User: The target is a helix-turn-helix domain-containing protein from Actinomycetes, possibly just one domain of it.

Target sequence: MPGAGRPAFYTVREAARILRVDPATLYRAIREDAFPAVRVRTRYVVPAIALDQLITEAAESGGCVDVARIATERRTAREVARLTGGASW

Starting minibinder: SIKNFVLRLIEFFQSKFKEAGNKELLKKANAYKDDLENYALSDAEKEELHDQLVYTVLPEVEEAGKKDPEVAEVASQVKALSKKTAAEIAAYNQ

How does this design sit on the target?

Model: The 94-residue helical binder has no reliably placed position on it. All structures and binding outcomes here come from prediction, and none from measurement.

User: For the first trial, how would D35L in the binder change the interaction?

Model: It would weaken it, by prediction. An acid on helix 2 becomes hydrophobic, but neither version docks convincingly, so contacts cannot explain the drop. The start remains the incumbent, the best design so far.

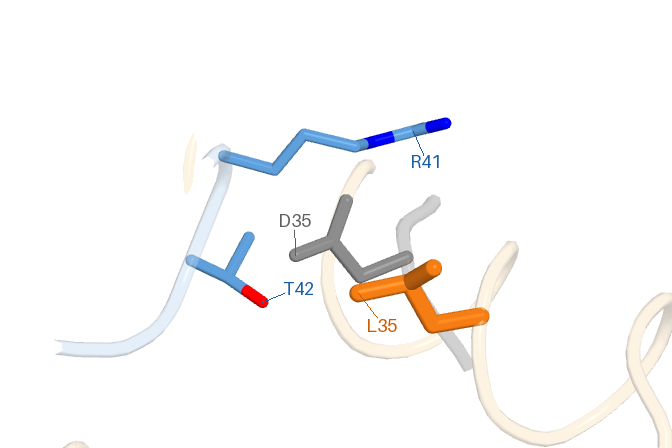
D35L near target R41 and T42, with the old side chain gray, the new one orange and target residues blue. Each close-up shows one of several predicted models, with close polar atoms joined by dashes; the text counts only contacts that most of the models share.

User: Does D35E leave the target bound more firmly than the incumbent does?

Model: No, about as firmly in the model. Glutamate keeps the charge and adds reach, but the placement stays uncertain. D35 is retained.

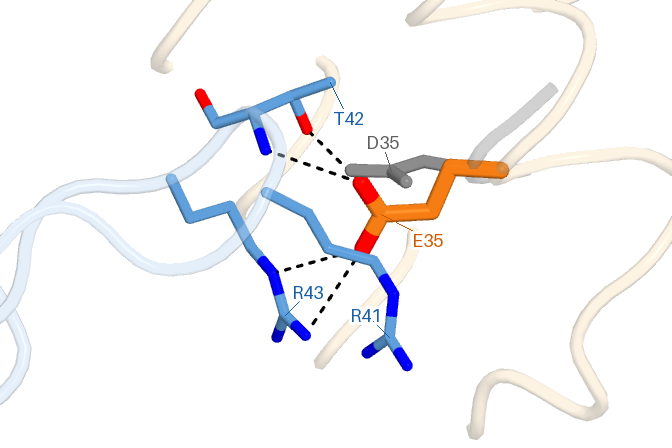
D35E with target R41, T42 and R43.

User: Is Y39F neutral as far as binding goes?

Model: Yes, it is predicted to be neutral. This binder loop residue loses its hydroxyl and keeps its ring, still without a dependable pose. The incumbent stands.

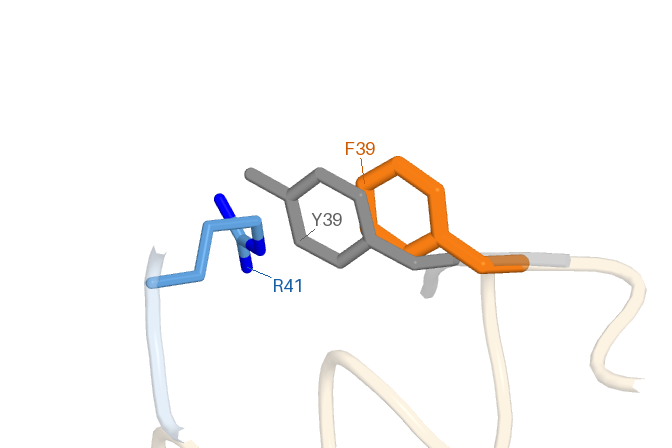
Y39F beside target R41.

User: True or false: with Y55A, the binder no longer binds as well as the incumbent.

Model: True, it is expected to bind less well. Helix 3 loses a large aromatic surface, though with no trustworthy pose the cause is unclear. Y55 stays.

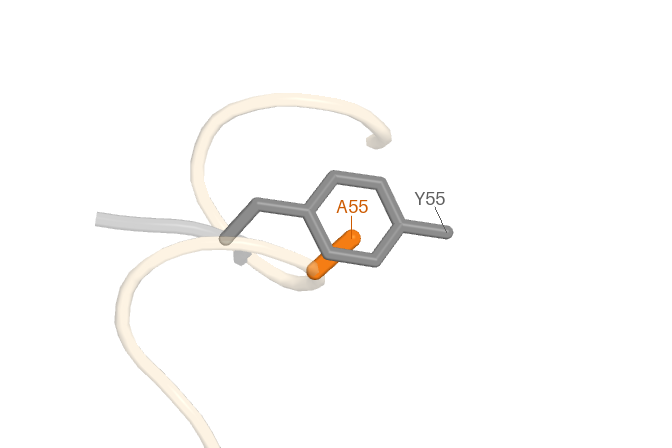
Y55A, with the old binder laid onto the new pose.

User: How would L81Y change the interaction?

Model: It would strengthen the predicted binding, and a definite pose emerges. Yet Y81, on helix 4, makes no lasting contact with the target, so the effect may be indirect, perhaps through the binder's own packing. L81Y joins the incumbent.

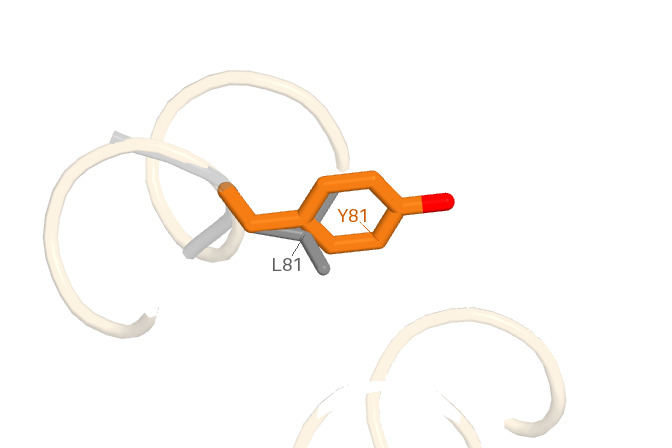
Close-up of L81Y in the binder.

User: Is the target held more firmly with Q52N?

Model: No, the modelled hold is about the same. The shorter amide on helix 3 rests against target Y27 and R43 instead of Y44, while binder E48 picks up contact with target T11. The exchange seems to balance out, and Q52 stays.

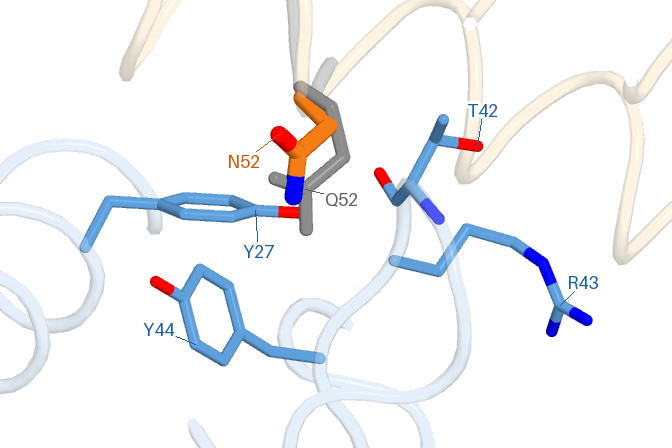
Q52N among target Y27, T42, R43 and Y44.

User: Is D35Y a neutral change?

Model: No, it is predicted to be detrimental. In the incumbent, D35 lies against target R41 and T42, forming a salt bridge to R41 and hydrogen bonds to the side chain and backbone of T42. With tyrosine the pose becomes uncertain, plausibly because a bulky, uncharged ring cannot replace that carboxylate. The mutation is dropped.

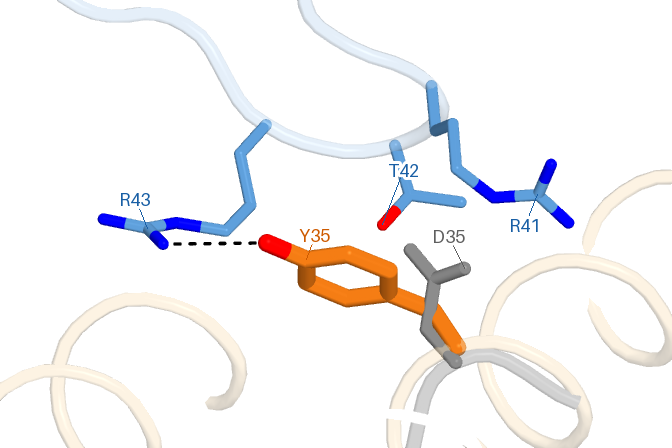
D35Y with target R41, T42 and R43.

User: True or false: Y39Q makes the binder bind less well.

Model: False; it is computed to bind about as well. Tyrosine leans on target R41, which glutamine only grazes. New salt bridges from binder D34 and E45 to target R41 and R43, respectively, may compensate. The incumbent keeps Y39.

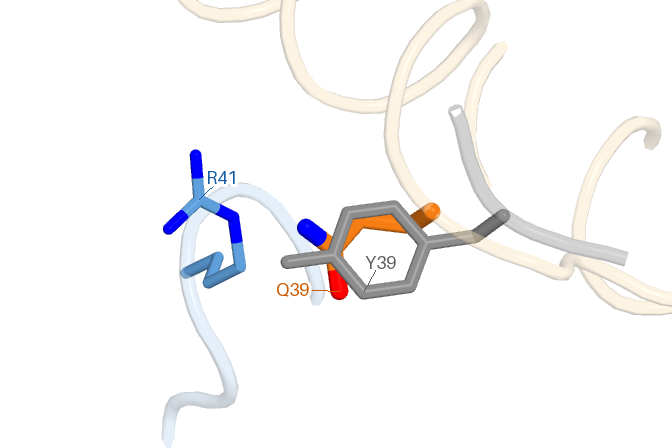
Y39Q beside target R41.

User: What would E48D do to the interaction?

Model: It would strengthen it, according to the prediction. On helix 3, E48 hydrogen-bonds to target Y27 and touches R43, whereas D48 sits against target T11 and forms a salt bridge with R43. Binder Q52 also gains a hydrogen bond to the backbone of target Y44. The shorter acid seems to position its charge better, and E48D is carried forward.

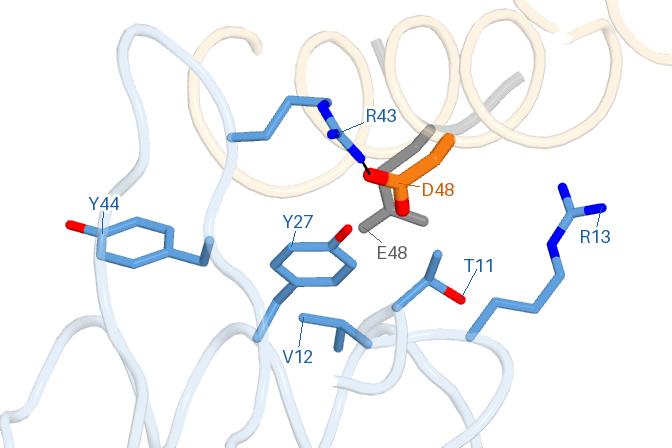
E48D with target T11, V12, R13, Y27, R43 and Y44.

User: Does Y32M give a firmer hold on the target?

Model: No, the predicted hold is less firm. Methionine on helix 2 still touches target T42 but loses tyrosine's hydrogen bond to that residue's backbone. The bond from binder Q52 to the target's Y44 backbone also disappears. Packing alone appears insufficient here, so Y32 stays.

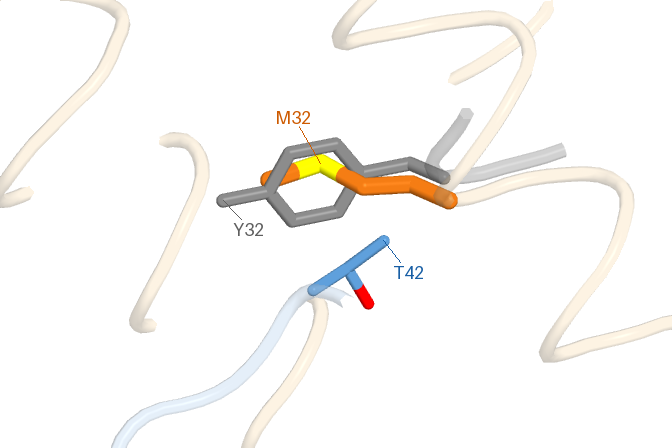
Y32M beside target T42.

User: Is Y39W neutral for binding?

Model: Yes, neutral in the model. Tryptophan lies against target R41 as tyrosine does, and the larger ring apparently adds nothing. The incumbent is unchanged.

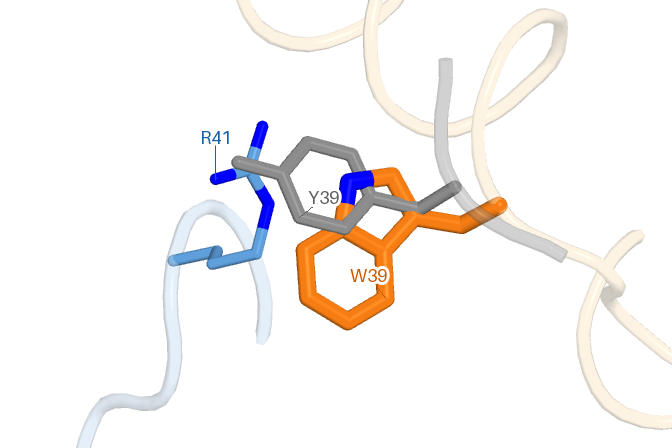
Y39W beside target R41.

User: True or false: with D48L, binding falls below the incumbent's.

Model: True, predicted binding falls far below it. Aspartate touches target T11 and pairs with R43, while leucine leaves the binder without a reliable placement. Since both acids support a pose here, losing the charge is the likely cause. D48 stays.

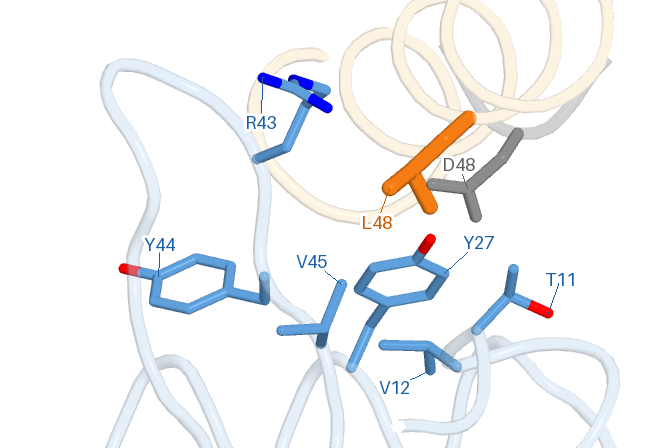
D48L with target T11, V12, Y27, R43, Y44 and V45.

User: How would D34L affect the interaction?

Model: It likely wouldn't change the computed binding. Neither residue at this helix 2 position engages the target consistently, which may explain why this acid is dispensable. The mutation is not kept.

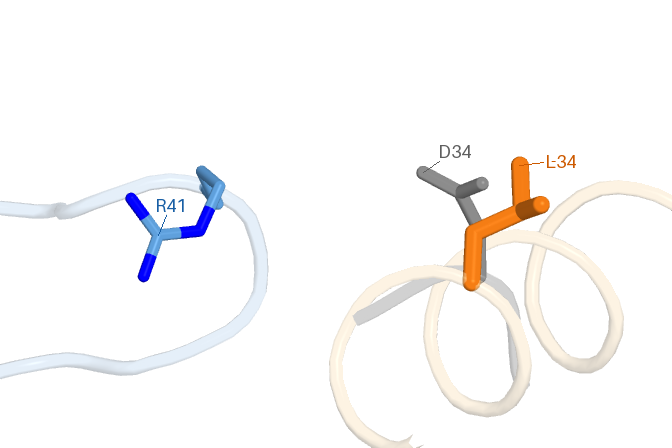
D34L with target R41.

User: Does Q52N, made on the present incumbent, leave the target bound more firmly?

Model: Yes, far more firmly by prediction, and this becomes the incumbent. Both amides nestle against target Y27 and R43 and hydrogen-bond to Y27 and the Y44 backbone. Binder D48 gains packing against target R43, while binder E47 loses a salt bridge to target R13. Those shifts hardly explain so large a gain. The mutation is neutral alongside binder E48, so its benefit appears to depend on D48, one helical turn away.

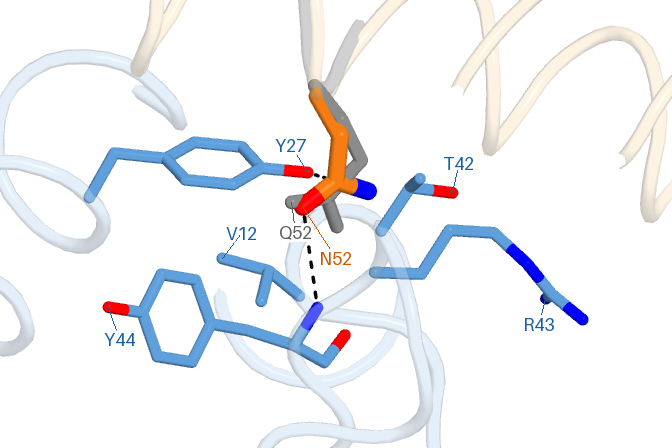
Q52N among target V12, Y27, T42, R43 and Y44.

User: Is E45D a neutral mutation?

Model: No, it is predicted to be highly detrimental. This helix 3 residue trades packing against target R43 for a salt bridge with it. Meanwhile binder D35 stops packing against target T42, and binder N52 loses its hydrogen bond to target Y27 and its packing with R43. The shorter acid may pull the interface out of register. E45 stays.

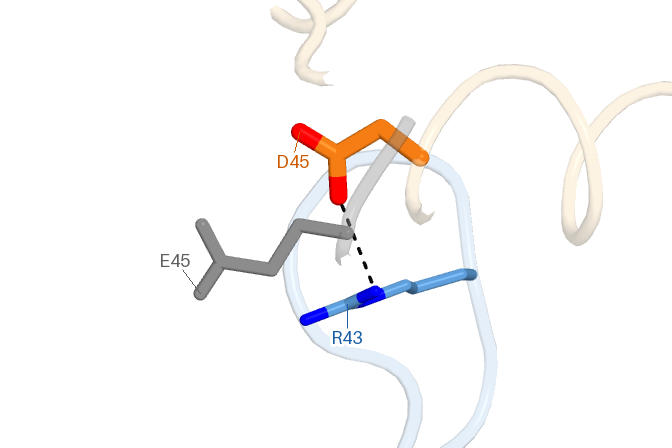
E45D beside target R43.

User: True or false: the D35T variant binds less well than the incumbent.

Model: True, far less well in the model. Aspartate pairs with target R41 and hydrogen-bonds to T42, but with threonine no convincing pose remains. A small polar group seems no substitute for the charge, and threonine also suits helices poorly. D35 stays.

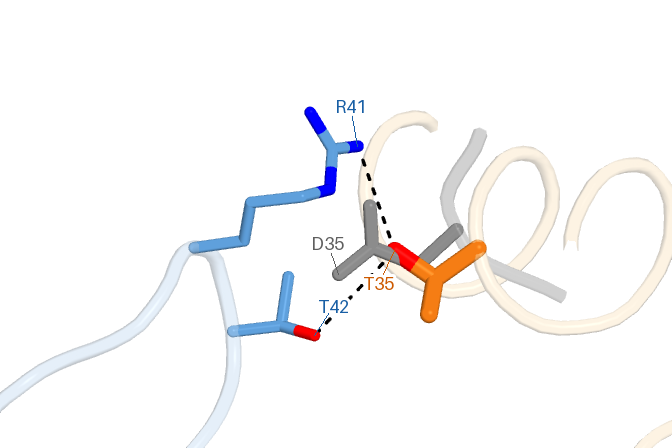
D35T with target R41 and T42.

User: How would D35E+H50F change the interaction?

Model: The pair is predicted to strengthen it, and both enter the incumbent. E35 keeps aspartate's contacts with target R41 and T42, adding a salt bridge to R43 and a hydrogen bond to the T42 backbone. Binder position 50, on helix 3, has no persistent target contact before or after, and binder P59 loses contact with target R31. Glutamate's reach is a plausible explanation, but neither mutation is tested alone on this background, so neither can take the credit.

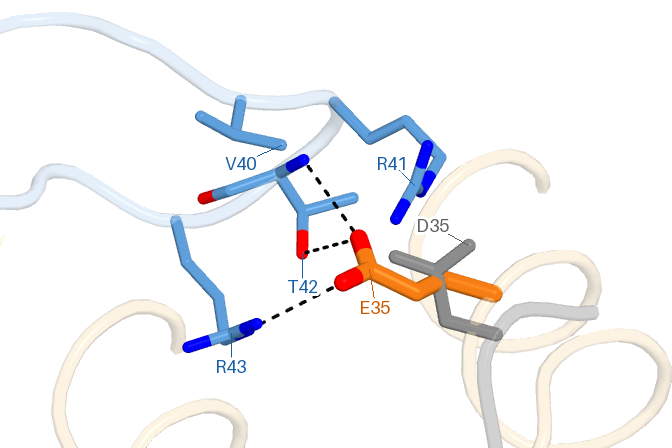
D35E with target V40, R41, T42 and R43.

User: Is the target bound more firmly with Y39Q+D51M?

Model: No, it is expected to be bound far less firmly. In the incumbent, Y39 rests on target R41, and D51 on helix 3 forms a salt bridge with target R13. The variant has no dependable pose. The earlier neutral trial of Y39Q points toward the lost acid, though that trial has a different background. Neither mutation is kept.

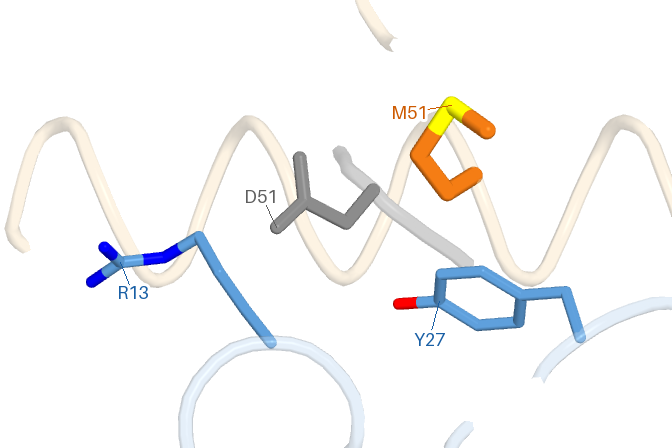
D51M with target R13 and Y27.

User: Is E35R+E60D neutral as far as binding goes?

Model: No, it is computed to be strongly detrimental, and the placement becomes uncertain. Binder E35 pairs with target R41 and R43 and bonds to T42, whereas binder E60, on helix 3, only brushes target R31. Repulsion between arginines is the likelier cause, but this trial does not separate the mutations. The incumbent stands.

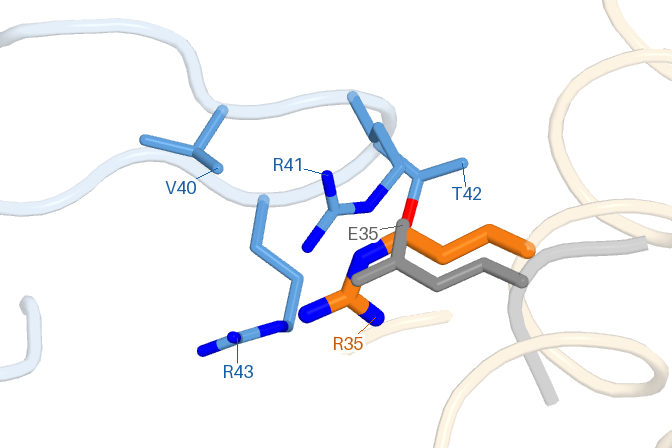
E35R with target V40, R41, T42 and R43, the variant laid onto the earlier design's pose.

User: Which design is best overall?

Model: It carries D35E+E48D+H50F+Q52N+L81Y, has a confidently modelled interface and is predicted to bind far better than the start.

Final sequence: SIKNFVLRLIEFFQSKFKEAGNKELLKKANAYKDELENYALSDAEKEDLFDNLVYTVLPEVEEAGKKDPEVAEVASQVKAYSKKTAAEIAAYNQ

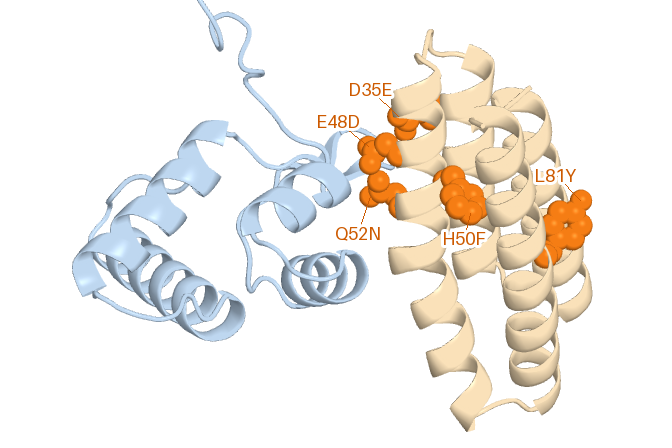
The final complex, with the target pale blue, the binder pale orange and side chains that differ from the start as orange spheres.

User: What does this target want from a binder?

Model: The predictions favor well-placed acids facing the target's arginines. Binder E35 spans target R41, T42 and R43, binder D48 pairs with target R43, and binder D51 pairs with target R13. Length matters too: the binder does better with aspartate at 48, glutamate at 45 and, once D48 is present, asparagine at 52, which bonds to target Y27 and the Y44 backbone.

Around those charges, the predictions favor tyrosine at binder position 32, bonding to the target's T42 backbone, and tyrosine over alanine at 55, where the final ring covers target P23, A24 and Y27. Binder L49 meets target R43, and binder T56 meets target Y27, R31 and Y44, though neither position is varied. Binder Y81 seems to help indirectly, while 34 and 39 tolerate the single mutations tried.

The predictions argue against uncharged residues at binder positions 35 and 48, shortening E45 and giving up the hydrogen bond of Y32. On the less certain evidence of paired mutations, they also disfavor a positive charge at 35 and losing the acid at 51.